Designing a nanobody against a DUF1987 protein

The target is a DUF1987 domain-containing protein from Sulfurimonas sp.

Target sequence: MKNLNIQSSLDSPKVVLDYEKAFIEIEGKSYPGDTFAFYQPIIEWLKEYFSEDFIKSTTLNLKLQYFNSATAQTLYGIFDILKDSKCKDLKINWYYLKEDETSYEDFEDISDEFPSLDIVPISY

Starting nanobody, numbered sequentially like the target: EVQLVESGGGQVETGGSLRLSCQASGSIDDLQVMAWFRQRPGKEREFVATINIQGDAVTYGSSVKGRFTISRDNAKSTVYLQMNSLKPEDTAVYYCYADGYTPSSWGQGTQVTVSS

Computed backbone of the complex, before any changes:
Amino acid sequence: MKNLNIQSSLDSPKVVLDYEKAFIEIEGKSYPGDTFAFYQPIIEWLKEYFSEDFIKSTTLNLKLQYFNSATAQTLYGIFDILKDSKCKDLKINWYYLKEDETSYEDFEDISDEFPSLDIVPISY
Amino acid sequence: EVQLVESGGGQVETGGSLRLSCQASGSIDDLQVMAWFRQRPGKEREFVATINIQGDAVTYGSSVKGRFTISRDNAKSTVYLQMNSLKPEDTAVYYCYADGYTPSSWGQGTQVTVSS
Repeated sequence: MKNLNIQSSLDSPKVVLDYEKAFIEIEGKSYPGDTFAFYQPIIEWLKEYFSEDFIKSTTLNLKLQYFNSATAQTLYGIFDILKDSKCKDLKINWYYLKEDETSYEDFEDISDEFPSLDIVPISY
Repeated sequence: EVQLVESGGGQVETGGSLRLSCQASGSIDDLQVMAWFRQRPGKEREFVATINIQGDAVTYGSSVKGRFTISRDNAKSTVYLQMNSLKPEDTAVYYCYADGYTPSSWGQGTQVTVSS
């Protein structure tokens, strides 16, 4: 399958979906005018990637400095894909600014909803 | 490849203290994050604390904040978890975790038992 890269814009994050390196990153601010349309190709890529029988060690970095409620709903959908995957070594990194209590609380809410996933909160 | 060896677990009374150590061996230059997780009886593994490679950013789980302190000694390639004011709900197997550009590594775990 092919890589999918999206450059950041005013209301949408940078997205890196790298099949060869098994590296996934979503970085920046996320409040696109049509959240479903922006994330649909990303969701389709993730479903295809995580449906394979043999998935190498994969890294997912979430570096969202801000996201709206529509993006939050999409993140829960992404975590559903991760929860159901057969990836044996899945590294999920939640990056948040040290003073961003809201982002840390979002991490806790997601961790409580997906307790089978090992999510690593990393302040910076 | 990085291998992790935990030590310092044991039995302690409520209110007591323990210090866990995790020594990393192999190529540690590729490490970005080290962390402690724990698995309480009958529960999923949960986050306890993280420290970045520089040692200047740390994160704690809400249930341990103020009681536990993560630190590292780069000269010894070792990460520590100082556990104070221990409670029975802290009883768990504690796992060291390392992540970087190489595949992630988990330690074998060390048992901590806090008696009432």

All structures and binding effects here are computer predictions, not measurements.

What does V58L do in the nanobody's CDR2, where Val58 only grazes the target's Ser123? Predicted binding is essentially unchanged, and the starting design stays. Leucine makes just as little contact, so its extra bulk seems to go unused.

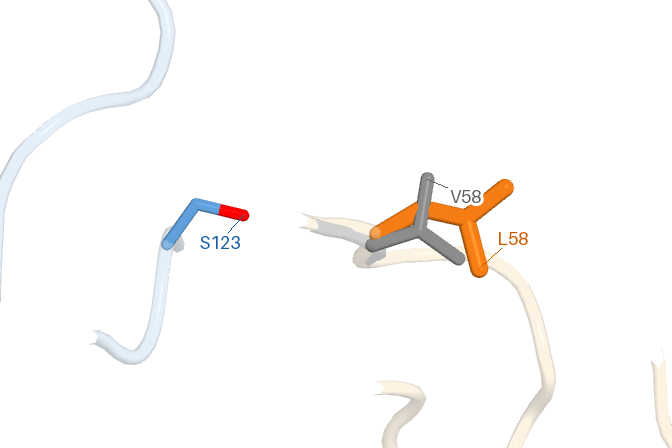
V58L beside target Ser123, with the old side chain gray, the new one orange and target residues blue. Each close-up shows one of several predicted models, with close polar atoms joined by dashes; the discussion ignores those that don't recur across predictions.

What happens with T50V and T59Y together? In CDR2, Thr50 hydrogen-bonds to the backbone of target Pro121, while Thr59 bonds to target Tyr96 and rests against Tyr96, Tyr104 and Pro121. The pair is predicted to destabilize the complex greatly, leaving no reliable binding arrangement. Valine lacks threonine's hydroxyl and tyrosine may be too large, so either could be responsible.

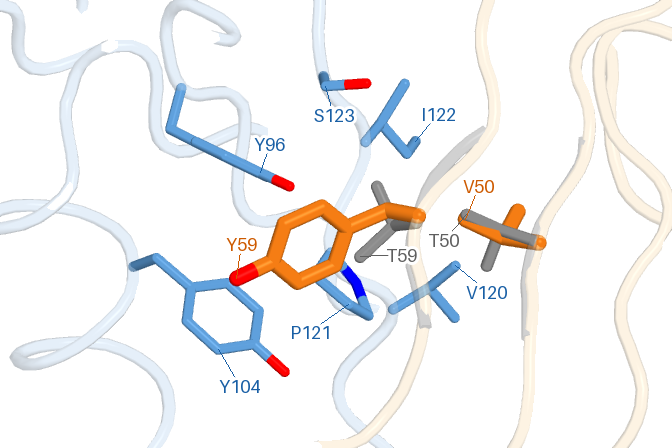
T50V and T59Y laid onto the earlier pose, near target Tyr96, Tyr104 and Pro121.

How does CDR3 take Y97R with S104N? Its Tyr97 lies against target Val120, and its Ser104 hydrogen-bonds to target Asp89 and touches Lys91. Predicted binding is sharply reduced. The mutant's placement is uncertain, so its contacts cannot tell us which replacement matters.

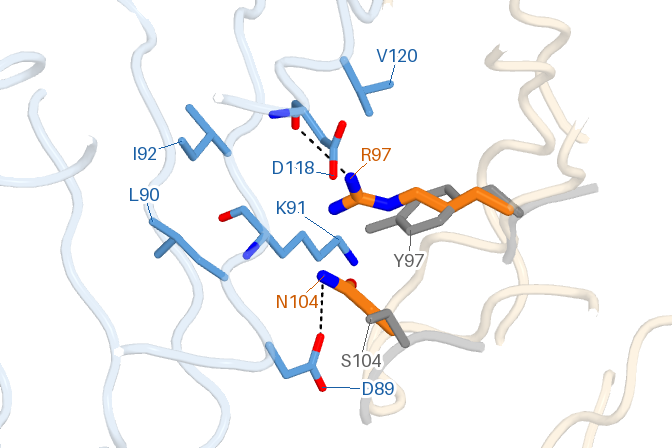
Y97R and S104N near target Asp89, Lys91 and Val120.

What about D99S, at the CDR3 aspartate that forms a salt bridge with target Lys91? It is predicted to destabilize the complex severely, and no dependable pose emerges. Serine cannot balance the lysine's charge, which this design may rely on.

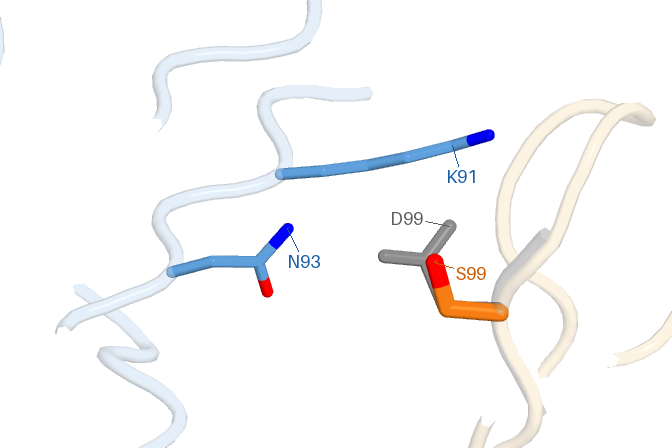
D99S laid onto the earlier pose, near target Lys91 and Asn93.

What does Y97R do alone, replacing the ring that covers target Val120? Predicted binding is reduced. Arginine hydrogen-bonds to the backbone of target Asp118 instead, apparently a poor trade for covering a hydrophobic side chain.

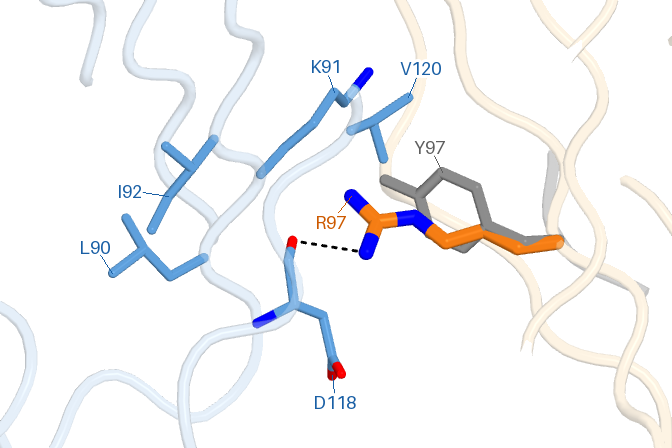
Y97R near target Asp118 and Val120.

How do T50I and T102D fare, given Thr50's bond to the target's Pro121 backbone and the faint contact of CDR3's Thr102 with target Lys91? Predicted binding is greatly reduced, with no trustworthy pose. Both mutants lacking the Thr50 hydroxyl fare badly, which suggests it matters, though each carries a second replacement.

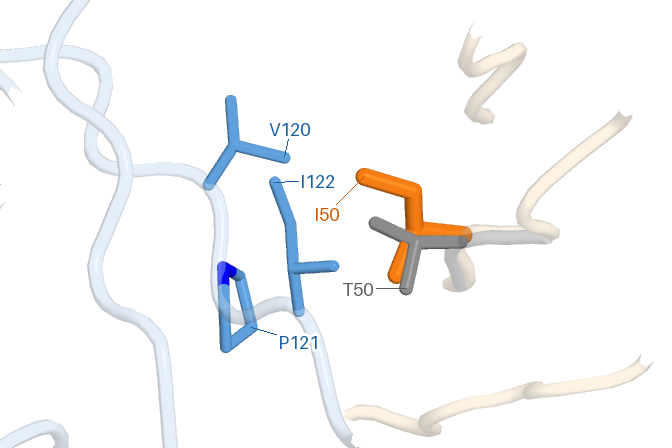
T50I laid onto the earlier pose, near target Val120, Pro121 and Ile122.

What comes of P103S, at a CDR3 proline that just brushes the target's Ser57, Asp89 and Lys91? It is predicted to stabilize the complex greatly, and this mutant becomes the best design so far. Serine makes no lasting target contact, but in CDR2, Asn52 gains a hydrogen bond to the backbone of target Ser123 and Ala57 settles against that residue. Removing the rigid proline may let the nanobody seat itself differently.

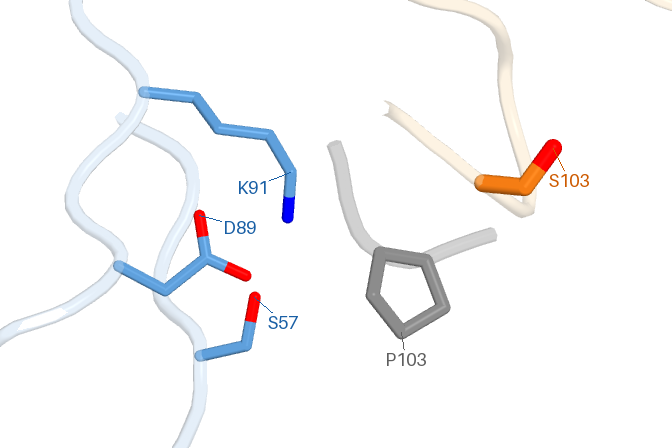
P103S near target Ser57, Asp89 and Lys91.

On this new base, what do T59M and S104G do? The nanobody's Thr59 now bonds to both Tyr96 and Ser123 of the target, and its Ser104 rests on target Lys91. Together they are predicted to destabilize the complex severely, and no convincing pose remains. Methionine cannot supply the hydroxyl's bonds and glycine may loosen CDR3, but the effects cannot be separated.

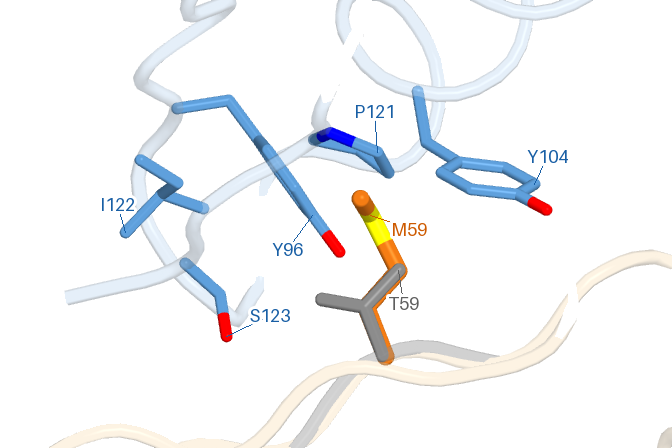
T59M laid onto the earlier pose, near target Tyr96, Tyr104, Pro121 and Ser123.

What if Y97L accompanies S104N, changing the side chains that meet target Val120 and Lys91? Predicted binding is much reduced. Asn104 still touches Lys91, but Leu97 hardly reaches Val120. The nanobody shifts, losing the Asn52 and Ala57 contacts with target Ser123 and Asp99's bond to target Asn93. Leucine may be too short to stand in for the ring, although S104N could contribute.

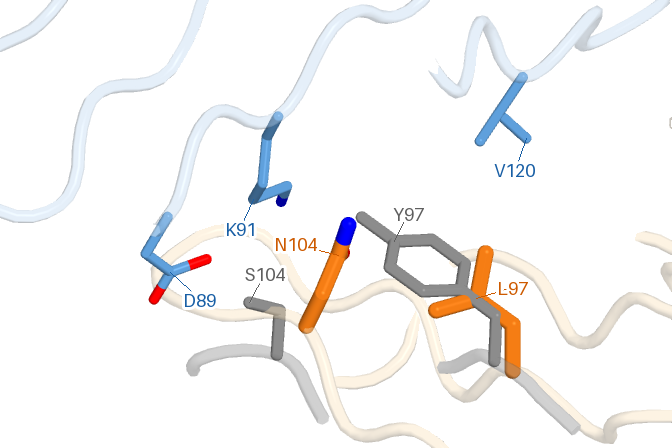
Y97L and S104N near target Asp89, Lys91 and Val120.

How do G100K and S104R play out in CDR3, where Gly100 now has no stable target contact and Ser104 touches target Lys91? The pair is predicted to destabilize the complex greatly. Yet Arg104 forms a salt bridge with target Asp89 and bonds to the target backbone at Lys88 and Leu90, while Lys100's backbone bonds to target Lys91. Meanwhile the nanobody's Asn52 and Val58 lose their bonds to target Ser123. Gains in one loop may come at another's expense.

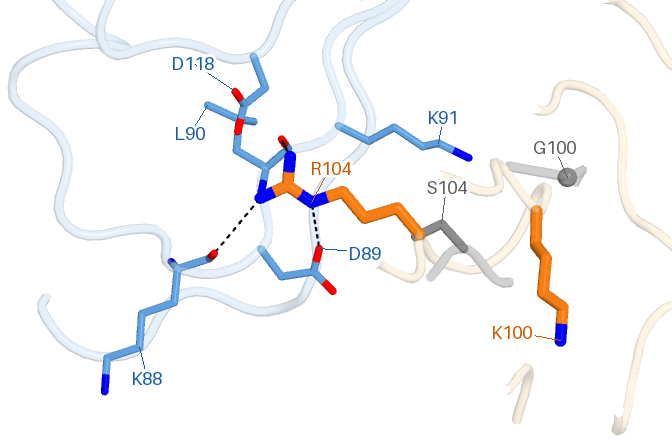
G100K and S104R near target Lys88, Asp89, Leu90 and Lys91.

And when S104R, at that same Lys91 contact, is paired with G55N, at a CDR2 glycine with no persistent target contact? Predicted binding is improved, and both replacements join P103S in the best design so far. Arg104 pairs with target Asp89, bonds to the Leu90 backbone and lies along Lys91, while Asn55 only skims target Ser123 and Tyr124. In CDR1, Gln32 gains contacts with target Tyr95 and Ile122, though Val58 and Asp99 each lose a bond. Either replacement could contribute, and the contrast with the previous mutant casts suspicion on G100K.

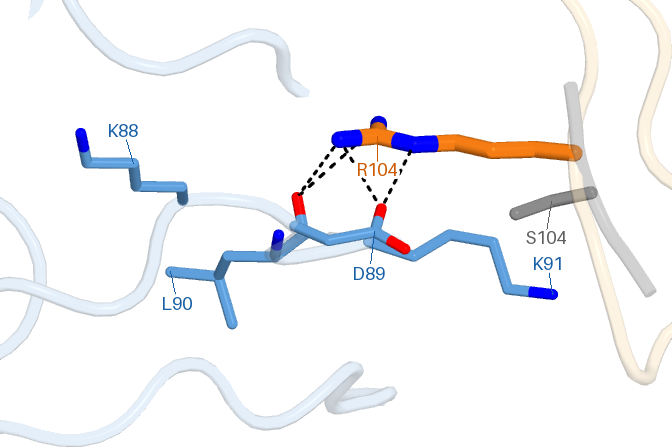
S104R near target Lys88, Asp89, Leu90 and Lys91.

What follows from D99S with Y101P, when both CDR3 residues hold target Lys91, Asp99 by a salt bridge and Tyr101 through its backbone? Predicted binding is about the same, so neither is kept. Both new residues scarcely touch Lys91 and the Gln32 contacts disappear, but the backbones of the nanobody's Gly100 and Val58 bond to target Lys91 and Ser123, respectively. Unlike the starting design, this one tolerates losing Asp99, perhaps because other contacts compensate.

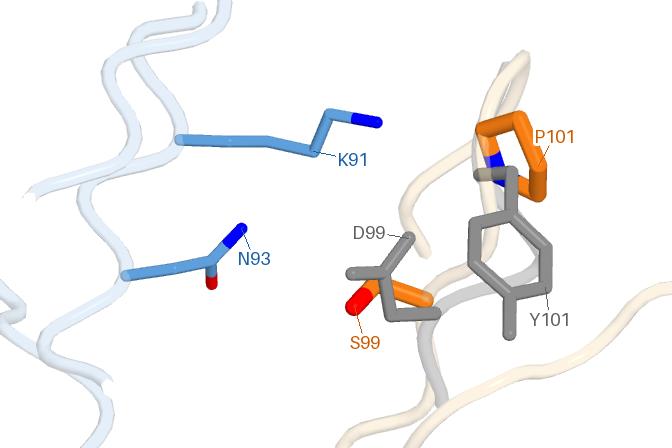
D99S and Y101P near target Lys91 and Asn93.

Does D29S matter, at a CDR1 aspartate with no regular target contact? Predicted binding is effectively unchanged, and Asp29 stays. Serine finds no partner either, so this position probably lies outside the interface.

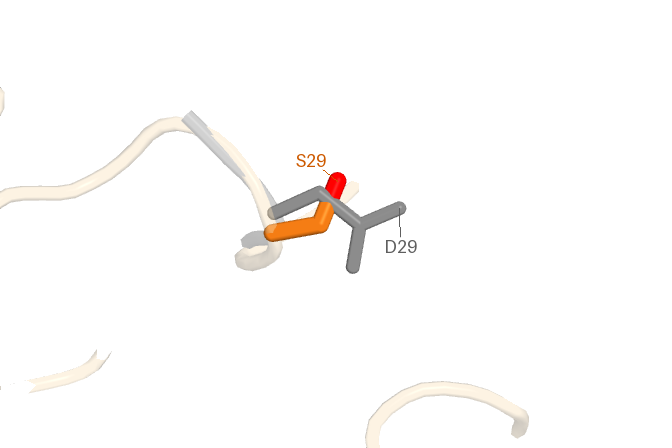
D29S, with no target residue close enough to draw.

What is the effect of Q32E, given that Gln32 hydrogen-bonds to target Tyr95 and lies against it and Ile122? Predicted binding holds about level, and glutamine is retained. Glutamate loses the Ile122 contact but keeps the bond to Tyr95, plausibly because either side chain can accept a hydrogen bond from its hydroxyl.

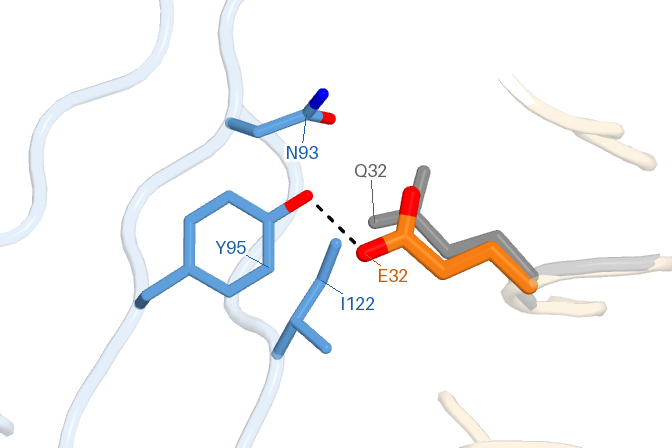
Q32E near target Asn93, Tyr95 and Ile122.

How about T102L, where the nanobody's threonine barely reaches target Lys91? Predicted binding is practically unchanged, so Thr102 remains. Leucine is just as detached, and seems to find no hydrophobic surface to cover.

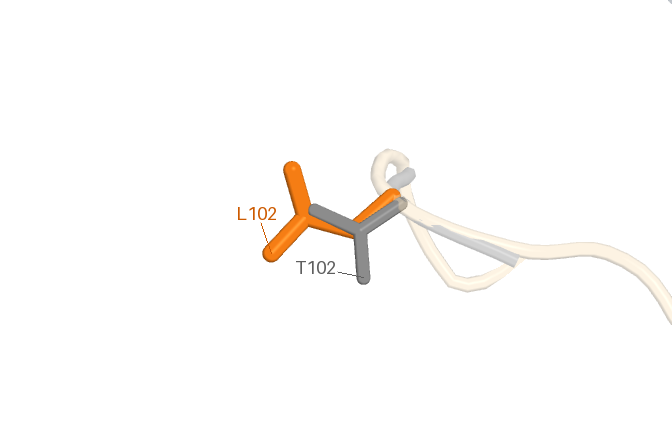
T102L, with no target residue close enough to draw.

What happens when Q32E, at the contact with target Tyr95, is combined with R104S, at the arginine that holds target Asp89, Leu90 and Lys91? Predicted binding is again about unchanged, and neither is adopted. Glu32 keeps its bond to Tyr95, Ser104 touches only Lys91, and the nanobody's Tyr101 loses its bond to that lysine. Since Q32E alone makes little difference, Arg104's salt bridge appears dispensable here.

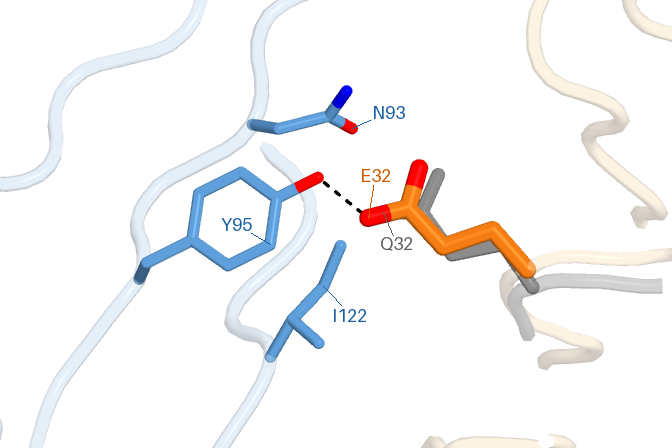
Q32E near target Asn93, Tyr95 and Ile122.

What does A57D do at the CDR2 alanine resting on target Ser123? It leaves predicted binding much as it is and is not carried forward. Aspartate keeps that contact and adds a salt bridge to target Lys98, but the nanobody's Thr59 loses its bond to Ser123. The gain and loss may cancel.

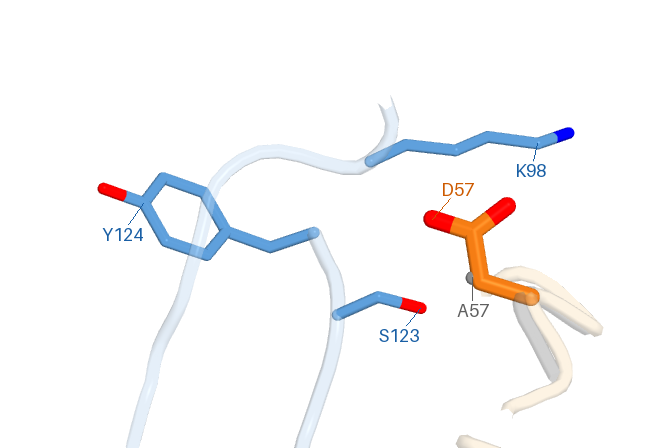
A57D near target Lys98, Ser123 and Tyr124.

How does the nanobody respond to N52T, where Asn52 lies against target Ile122 and bonds to the Ser123 backbone? The replacement is predicted to destabilize the complex. Threonine hardly touches either residue, while Gln32 loses contact with Ile122 and Ala57 with Ser123. The shorter, branched side chain probably cannot reach the backbone as asparagine's amide does.

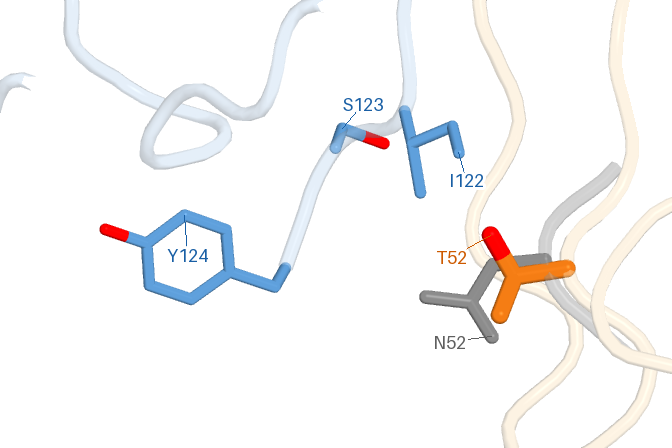
N52T near target Ile122, Ser123 and Tyr124.

The best design overall carries G55N, P103S and S104R. Its predicted binding is greatly improved over the start, and its interface is modelled with confidence.

Final sequence: EVQLVESGGGQVETGGSLRLSCQASGSIDDLQVMAWFRQRPGKEREFVATINIQNDAVTYGSSVKGRFTISRDNAKSTVYLQMNSLKPEDTAVYYCYADGYTSRSWGQGTQVTVSS

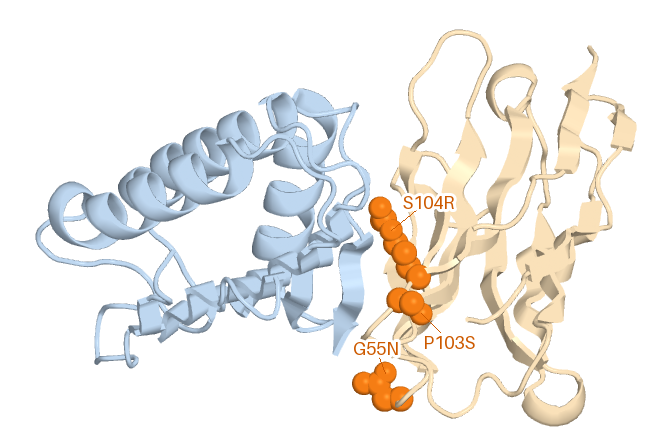
The final complex, with the target pale blue, the nanobody pale orange and side chains that differ from the start as orange spheres.

The predictions favor a nanobody that grips the target's strand from Val120 to Ser123. They favor an aromatic ring at nanobody position 97 over Val120, asparagine at 52 for the Ser123 backbone, and small hydroxyl-bearing threonines at 50 and 59 for the Pro121 backbone and Tyr96, though the threonines are only tested in double mutants. Framework contacts, never varied, complete the modelled interface: Phe37 on target Val120, Phe47 on Phe107 and Pro121, and Arg45 paired with Asp118.

In CDR3, the predictions favor serine over proline at 103 and some way of holding target Lys91, with Asp99 vital at the start but replaceable in a later double mutant. Asn55 and Arg104 are favored as a pair, though the arginine appears optional. The replacements tried at 29, 32, 57, 58 and 102 make little difference on their own. The predictions argue against losing the ring at 97 or the amide at 52 and, less directly, against removing the threonines or placing lysine at 100. They give no reason to add a salt bridge at the cost of the hydrogen bonds to target Ser123.